# A minibinder for a phage terminase small subunit

The surface this binder covers lies on a P27 family phage terminase small subunit from Lactiplantibacillus. It takes in a loop and helix near the target's N terminus, the edge of another helix, and a long C-terminal stretch that ends in a phenylalanine.

Target sequence: MTIKGNEISQTPPKYLKATGRSMWTRLMPLIGGQLEESDRALVESYCFNYQLMREAYEDIKQNGIQYALYKIVMTPRGDIIDPNHFEGYKSNPATKTLSDATAKLNMLGQQLGLSPQSRAELAKLPKASDKEQSMAELLNGGDSIDF

Starting binder, 91 residues: MSLKKIKKLAKKLAKKGVKKGKKEMKENGDDHVMVKKVFTVDNYSVFIYVFVDEDDDDPDKVDDDSVYFESDSETVGNGDSNIVIHITPLN

The two are predicted to dock like this:
Amino acid sequence: MTIKGNEISQTPPKYLKATGRSMWTRLMPLIGGQLEESDRALVESYCFNYQLMREAYEDIKQNGIQYALYKIVMTPRGDIIDPNHFEGYKSNPATKTLSDATAKLNMLGQQLGLSPQSRAELAKLPKASDKEQSMAELLNGGDSIDF
Amino acid sequence: MSLKKIKKLAKKLAKKGVKKGKKEMKENGDDHVMVKKVFTVDNYSVFIYVFVDEDDDDPDKVDDDSVYFESDSETVGNGDSNIVIHITPLN
């Protein structure tokens, strides 16, 4: 009995985006019953860093870990010699964001008392238990399905 | 059932979630709330989270731009959305 019923009613702060708010709803049932006022700031920071990690991961997935740099080479009069002169690669800033957010998640998780196993499980999307109502049962309950 | 159909049905349920959230917000005097629905369909687990503010959302305006879908392999939608739907394989 790690969580009392009144802690489940706490909603995430409005400034969190979807991934941060989702993490809040998964984290609070695990530790909400043990929280003090000072711990709320840690939970918010944990969820925000998770959000940053997810955003950075998506940026890297889409754009890679490096950007190719090009410049336009011109004469002194402005005539273009090479409009696509390759100059090398620049690191994607999201790689640092990902590293920093991951490190903070580890540190904040320890401060919140989460085991390494709990942190690994929280990183995954949740799965319904076997006793959850199936969609077929919801449809057979007709148009009166409550949320 | 195809994943496309599951997403469409989940959005239909999310409309009911917005109505439920507005009702709870009024009853409790809160300025924002979260409501949740979990179910299974075929080999998928579906979680629907609905976040409601007092300034807000018309339930009839739940559309693709107002919903954030997340699975193991993809994300679809706006990260600022008040409706988050997780779809994961049950294995």
């Amino acid at each position: 009995m790690t969580i009392k019923g009144n802690e489940i009613s706490q909603t995430p702060p409005k400034y969190l985006k979807a991934t941060g708010r989702s993490m809040w709803t998964r984290l609070m049932p695990l530790i909400g019953g043990q929280l003090e006022e000072s711990d709320r700031a840690l939970v918010e920071s944990y969820c925000f860093n998770y959000q940053l990690m997810r955003e950075a991961y998506e940026d890297i997935k889409q754009n890679g870990i490096q950007y190719a740099l090009y410049k336009i080479v011109m004469t002194p009069r402005g005539d273009i010699i090479d409009p696509n002169h390759f100059e090398g690669y620049k690191s994607n800033p999201a790689t640092k964001t990902l590293s920093d957010a991951t490190a903070k998640l580890n540190m904040l998780g320890q401060q919140l008392g989460l085991s390494p196993q709990s942190r690994a499980e929280l990183a995954k999307l949740p799965k319904a238990s076997d006793k959850e109502q199936s969609m077929a049962e919801l449809l057979n309950g007709g148009d009166s399905i409550d949320f | 059932m195809s994943l496309k159909k599951i997403k469409k049905l989940a959005k239909k349920l999310a409309k009911k979630g917005v109505k439920k959230g507005k009702k709870e917000m009024k009853e409790n005097g809160d300025d924002h709330v979260m409501v949740k629905k979990v179910f299974t369909v075929d080999n998928y687990s579906v979680f629907i989270y609905v976040f409601v503010d007092e300034d807000d959302d018309d339930p009839d305006k739940v559309d693709d731009d107002s919903v954030y879908f997340e699975s193991d392999s993809e994300t679809v939608g706006n990260g600022d959305s008040n409706i988050v739907i997780h779809i994961t394989p049950l294995n």

All structures and binding effects described here are computed, not measured.

At the start, the binder's strands lie across target Lys14, Ala18, Arg21 and Ser22 and continue over the target segment from Leu125 to Ala128. Its first helix and first strand hold the target's tail at Met135, Ile145 and Phe147. Each design is made from the template, the best sequence so far, and compared with it. Substitutions always refer to the binder.

## The N-terminal loop and the tail

Design 1 carries His32Tyr and Ile87Leu, and computed binding goes up. His32 of the binder rests against target Lys14; tyrosine keeps that contact, reaches target Thr11 and hydrogen bonds to target Arg21. Binder Leu87 only grazes target Leu125. The longer aromatic side chain is the likelier contributor, though neither change is tested alone. Both enter the template.

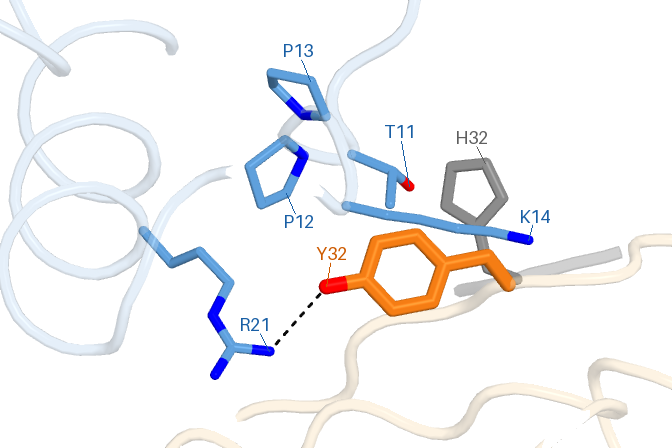
His32Tyr beside target Thr11, Lys14 and Arg21, with the old side chain gray, the new one orange and target residues blue. Each close-up shows one of several predicted models, with close polar atoms joined by dashes; the description keeps to bonds found in a majority of the models.

Design 2, with Gly17Val and Thr40Gln, ranks lower. Binder Thr40 forms backbone hydrogen bonds with target Gln133 and Met135, whereas glutamine finds no lasting partner. Valine loses the glycine's faint touch on target Phe147, and the binder's helix lets go of target Met135 and Ile145, suggesting a poorer seat for the tail.

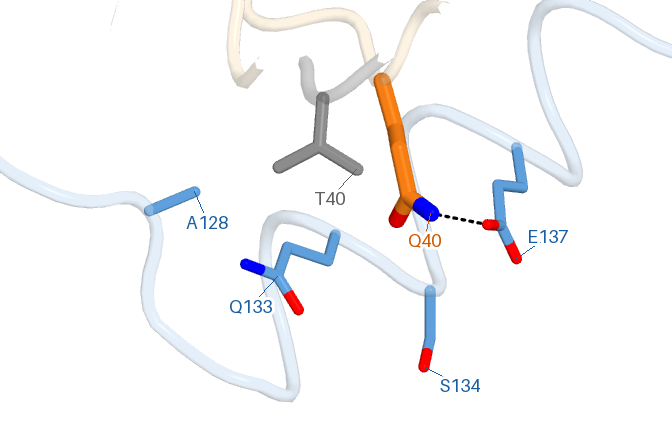
Thr40Gln with target Ala128, Gln133, Ser134 and Glu137.

Gly17Ser and Glu70Ile, in design 3, are predicted to be severely damaging. Isoleucine still lies against target Leu125 but cannot replace the glutamate's salt bridge to target Arg54. The serine makes no stable contact, and the helix again loses some hold on the tail. Either loss may matter.

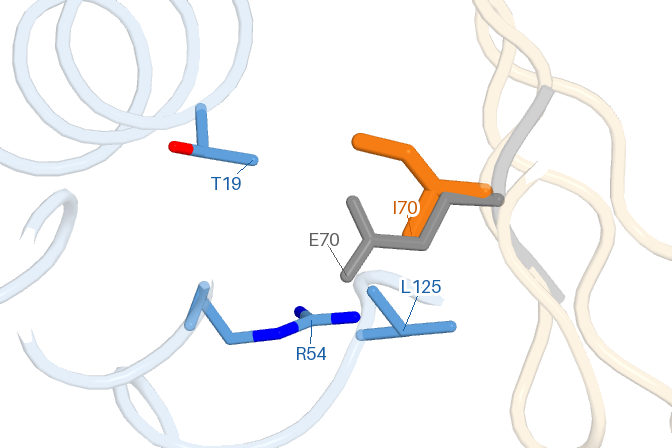
Glu70Ile among target Thr19, Arg54 and Leu125.

## The sheet against the N-terminal helix and its neighbours

Design 4 combines Phe51Ile with Tyr68Phe, and computed binding goes down. Isoleucine retains target Pro12 and Arg21 as partners, and phenylalanine retains target Ala18 and Thr19, so the local contacts do not explain the drop. Farther away, binder Asp53 stops resting against target Lys14, and binder His86 leaves target Leu125.

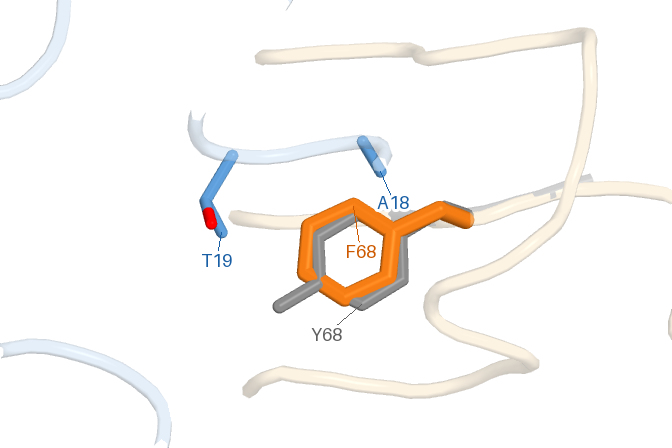
Tyr68Phe next to target Ala18 and Thr19.

With Leu13Thr and Asp53Phe, design 5 ranks below the template. Phenylalanine lies against target Lys14 and Arg21 but gives up the aspartate's salt bridge to that lysine. Binder position 13 switches from target Ile145 to Phe147, and other tail contacts lapse. The added nonpolar surface apparently does not repay these losses.

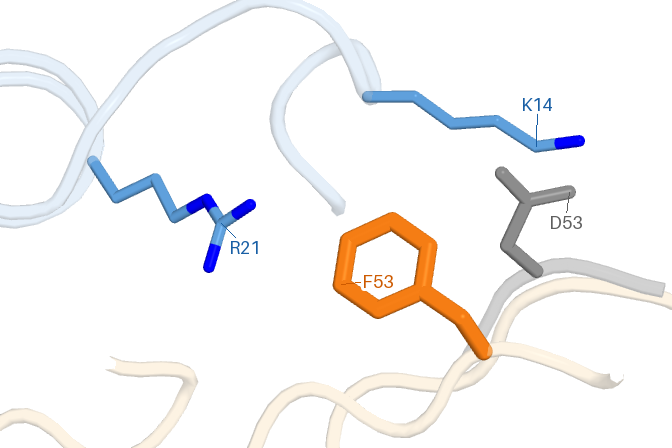
Asp53Phe with target Lys14 and Arg21.

Design 6 introduces Leu13Val, Lys20Pro, Tyr68Phe and Val84Glu, and ranks far lower. The original residues meet target Ile145, Phe147, Ala18 and Thr19, but the variant cannot be placed reliably. Proline may disrupt the binder's helix, and glutamate may bury a charge against target Ala18; both ideas are conjecture.

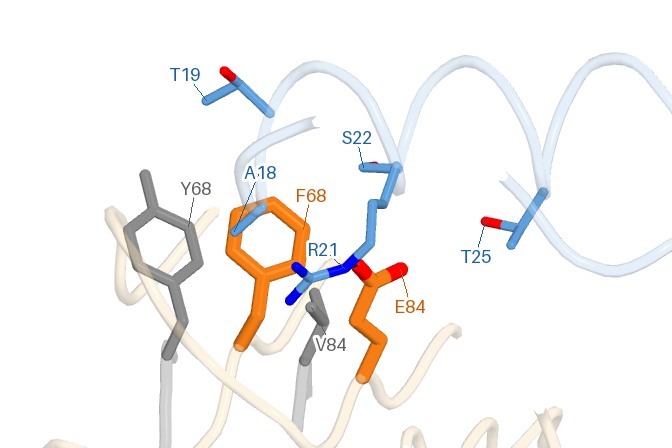
Val84Glu and Tyr68Phe near target Ala18, Thr19, Arg21 and Ser22.

## The Leu125 to Ala128 segment and the rest of the sheet's footprint

Computed binding falls in design 7, which carries Val38Ala, Phe47Val, Phe51Leu and Leu90Val. Binder Phe47 spans target Pro126, Lys127 and Ala128, while valine reaches only the lysine. Binder Leu51 loses target Pro12, binder Ala38 keeps the same partners, and binder Val90 drops a marginal contact. The broad rings seem to cover this surface better than aliphatic side chains.

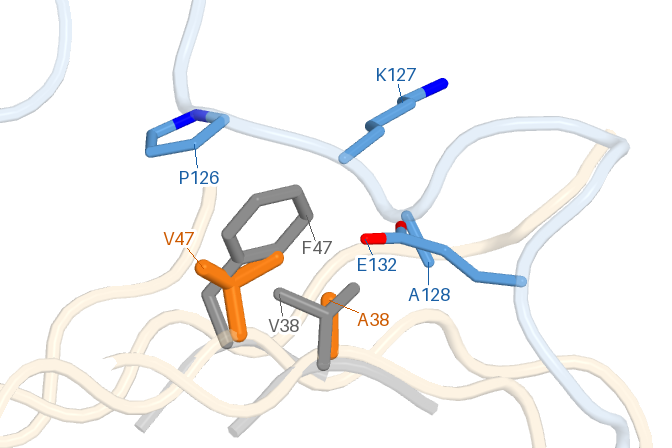
Phe47Val and Val38Ala with target Pro126, Lys127, Ala128 and Glu132.

Lys36Leu and Ser45Lys, in design 8, are predicted to be strongly damaging, and no dependable binding geometry emerges. In the template, binder Lys36 merely brushes target Phe147, while binder Ser45 nestles against target Lys127 and hydrogen bonds to the backbone of target Ala128. A long, positive side chain may fit poorly in the serine's place.

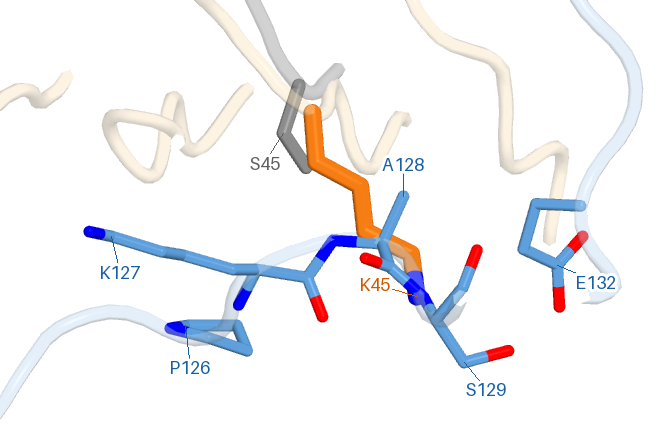
Ser45Lys, laid onto the template's pose, near target Pro126, Lys127, Ala128 and Glu132.

Design 9 pairs Tyr32Leu with His86Phe, and computed binding drops sharply. Leucine still meets target Thr11 and Lys14 but has no contact with target Arg21. Phenylalanine lies against target Ser22, Leu125 and Pro126 without the histidine's hydrogen bond to the serine. Each substitution removes a polar interaction, and this design cannot separate their costs.

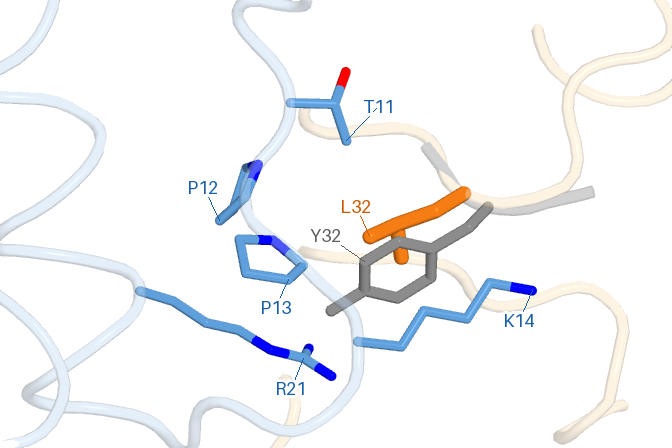
Tyr32Leu beside target Thr11, Lys14 and Arg21.

Design 10, carrying Tyr32Val and Lys36Arg, ranks much lower. Its placement is too uncertain for contacts to be read. Arginine preserves the charge at a position that hardly meets the target, so suspicion falls on valine, which is probably too short to span target Thr11, Lys14 and Arg21 as tyrosine does.

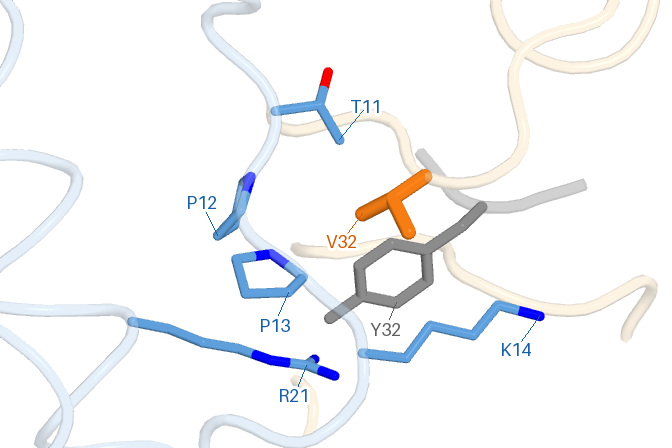
Tyr32Val with target Thr11 through Lys14 and Arg21.

His86Asp and Leu87Ser are predicted to be very damaging in design 11, which yields no trustworthy complex. Aspartate puts a charge where the histidine ring covers target Leu125 and Pro126. Binder Leu87 scarcely reaches the target, so any effect of serine may come through the binder's own fold.

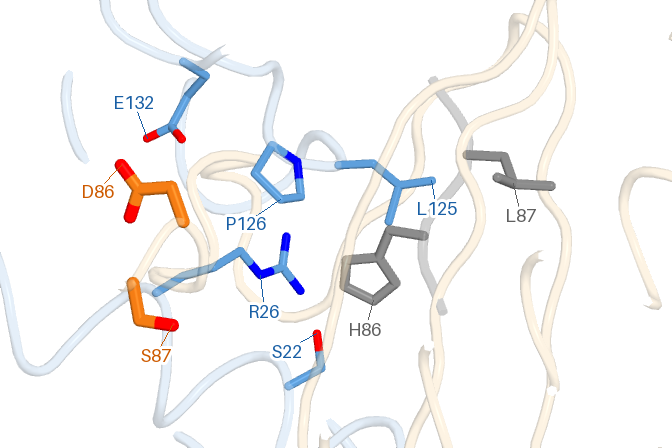
His86Asp and Leu87Ser, laid onto the template's pose, near target Ser22, Arg26, Leu125 and Pro126.

## The target's arginines and the tail

Design 12 brings Lys37Val, Ser45Glu, Glu70Asp and Thr75Tyr, and ranks lower. The binder shifts on the target. Its shorter Asp70 pairs with target Arg26 instead of Arg54 and hydrogen bonds to target Ser22, while its Tyr75 leans on target Arg54. Binder positions 37 and 45 lose their contacts, and the helix slips from target Met135 and Ile145, which plausibly outweighs the gains.

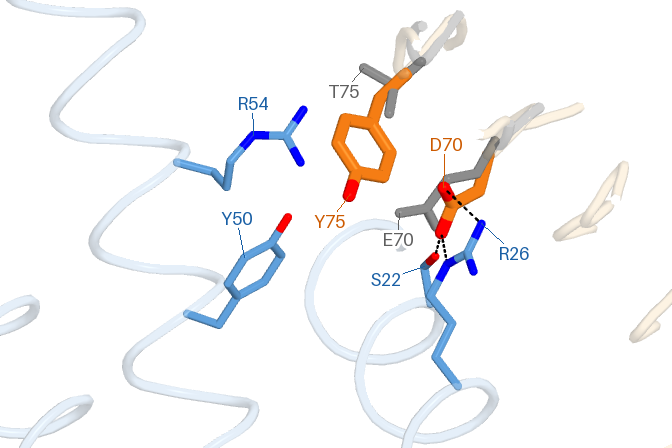
Glu70Asp and Thr75Tyr near target Ser22, Arg26 and Arg54, with the template laid onto the new pose.

With Tyr32Glu and Asn82Ser in design 13, computed binding declines. Glutamate touches only target Thr11, forming no salt bridge despite the basic residues nearby. Serine, shorter than asparagine, barely reaches target Arg21. Both binder positions thus lose their hydrogen bonds to that arginine, a likely source of the decline.

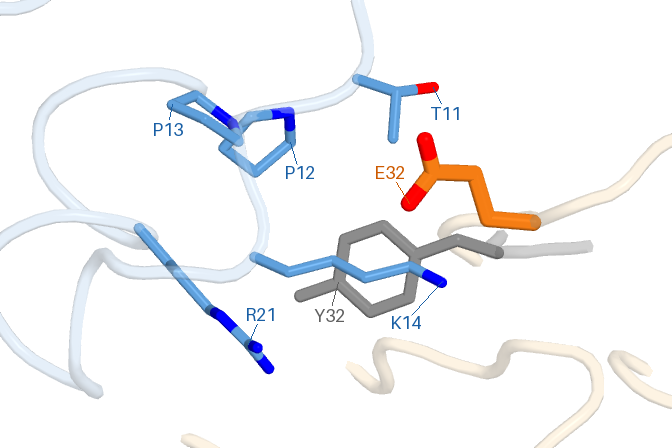
Tyr32Glu near target Thr11, Lys14 and Arg21.

Leu13Ala and Ile48Val, in design 14, are predicted to be tolerated, ranking about level with the template. The smaller side chains release target Ile145 and Phe147, respectively. The binder also shifts, gaining contacts with target Gln10, Pro12 and Ser22 that may compensate. The template stays as it is.

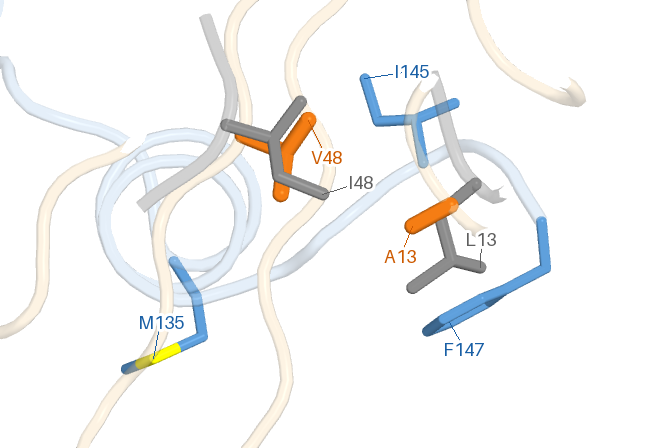
Leu13Ala and Ile48Val with target Met135, Ile145 and Phe147.

Design 15, with Phe47Asn and Glu70Arg, ranks lower. Asparagine keeps target Pro126 but loses the ring's contacts with target Lys127 and Ala128. At binder position 70, a salt bridge gives way to a positive charge close to target Arg26 and Arg54. Repulsion and reduced coverage could both contribute.

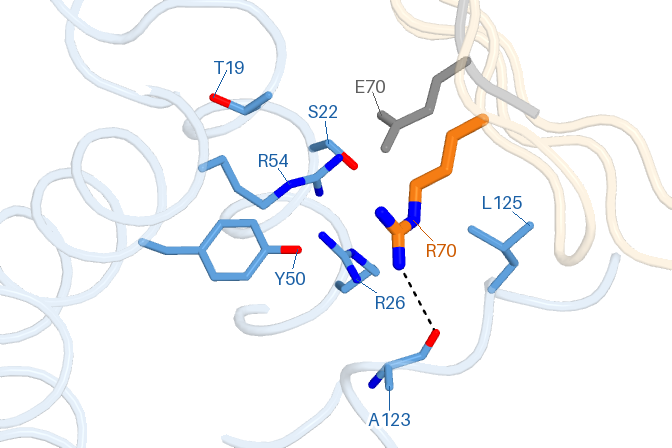
Glu70Arg among target Ser22, Arg26, Arg54 and Leu125.

Design 16 combines Tyr32Gln, Ser45Glu, Phe47Glu and Tyr49Phe, and computed binding falls steeply. No reliable arrangement is found. The template uses these positions to meet target Thr11, Lys14, Arg21, Thr25 and Pro126 to Ala128. Replacing rings with flexible polar side chains at separate patches may be costly, but no single substitution can be blamed.

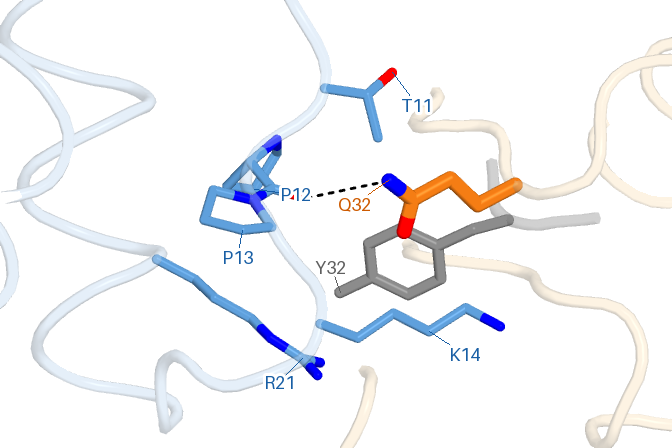
Tyr32Gln beside target Thr11, Lys14 and Arg21.

## Around target Ala18 and Arg54

Thr75Val and Val84Ile, in design 17, are predicted to be advantageous. Isoleucine rests on target Ala18 just as valine does, and binder Val75 remains at the fringe, grazing target Arg54 and now Glu58. Binder Thr88 trades target Lys127 for Leu125. These small differences do not clearly explain the gain. Both substitutions join the template.

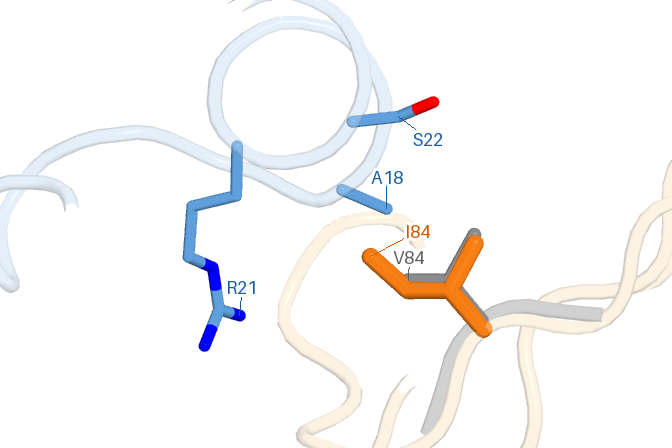
Val84Ile with target Ala18, Arg21 and Ser22.

Design 18 carries Thr40Ser and Glu70Arg, and ranks below this new template. Serine keeps the backbone pairing with target Met135 but not with Gln133. Binder Arg70 again sits near target Arg26 and Arg54 in place of a salt bridge, which supports the inference that a positive charge is unwelcome there.

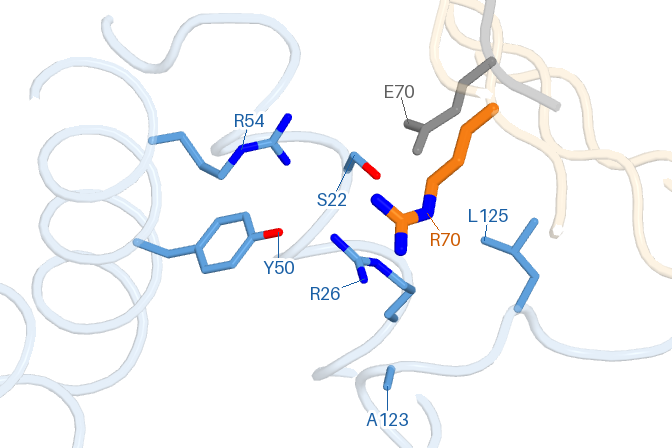
Glu70Arg near target Arg26, Tyr50, Arg54 and Leu125.

Design 19 introduces Tyr32Phe, Thr40Val, Gly79Asp and His86Phe, and computed binding rises. Binder Phe32 keeps target Thr11 and Lys14 and lies against target Arg21 instead of hydrogen bonding to it. Binder Asp79 retains the glycine's backbone bond to target Ala18 and adds hydrogen bonds to the backbone of target Ala18 and Thr19 and to the threonine's side chain. Aspartate often caps the start of a helix this way, which may offset its closeness to target Glu55.

Binder Val40 exchanges the threonine's backbone pairing for contact with target Gln133 and Ala136 and a backbone hydrogen bond to target Asn140, while contacts with target Met135 fade. Binder Phe86 loses the hydrogen bond to target Ser22 but covers that residue and target Arg26, Leu125 and Pro126. Because His86Phe also appears in design 9, Tyr32Leu becomes the likelier cause of that drop. All four substitutions are kept, with no way to credit one alone.

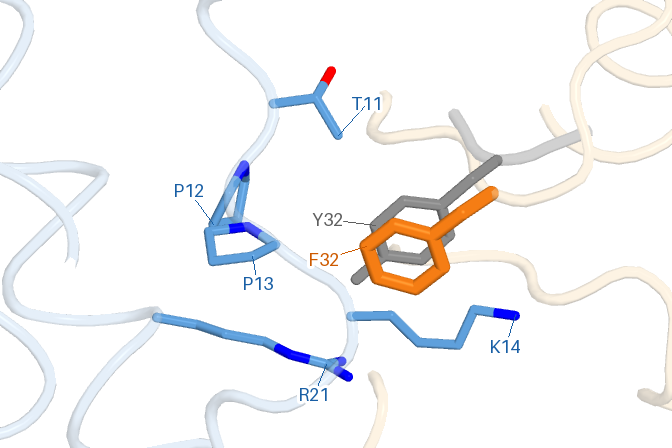
Tyr32Phe beside target Thr11, Lys14 and Arg21.

## The whole interface

Design 19 is the best overall, ranking far above the start with a confidently predicted interface. It carries His32Phe, Thr40Val, Thr75Val, Gly79Asp, Val84Ile, His86Phe and Ile87Leu.

Final sequence: MSLKKIKKLAKKLAKKGVKKGKKEMKENGDDFVMVKKVFVVDNYSVFIYVFVDEDDDDPDKVDDDSVYFESDSEVVGNDDSNIIIFLTPLN

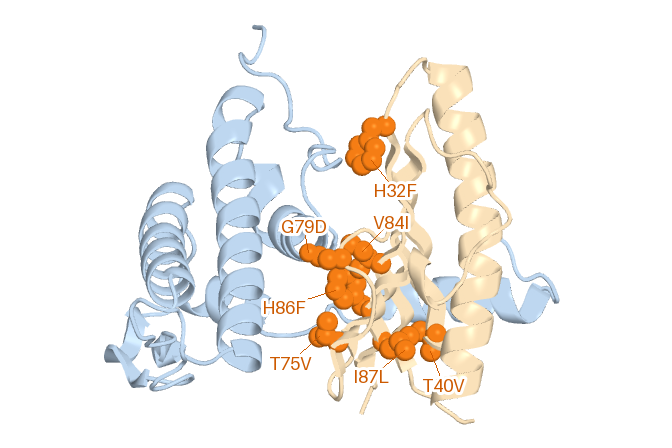
The final complex, with the target pale blue, the binder pale orange and side chains that differ from the start as orange spheres.

Since every design changes several residues, preferences at single positions are inferences. The predictions favor a sheet with an aromatic face. At binder position 32, that means phenylalanine or tyrosine spanning target Thr11, Lys14 and Arg21. Binder Phe47 and a ring at position 86 cover the target segment from Leu125 to Ala128, while binder Phe51, Tyr68 and a branched nonpolar residue at 84 meet the N-terminal helix.

Around this face, they favor well-placed polar groups on the binder: a small Ser45 at the backbone of target Ala128, Asp53 by target Lys14, Asn82 by target Arg21, Asp79 at the start of the target's helix, and Glu70 near target Ser22 and the neighbouring arginines. Contacts with the tail appear more negotiable, since some disappear in designs that rank level or higher.

The predictions argue against nonaromatic residues at binder positions 32, 47 and 51, a positive or nonpolar side chain at 70, long charged side chains at 45, acids at 84 or 86, and proline in the first helix.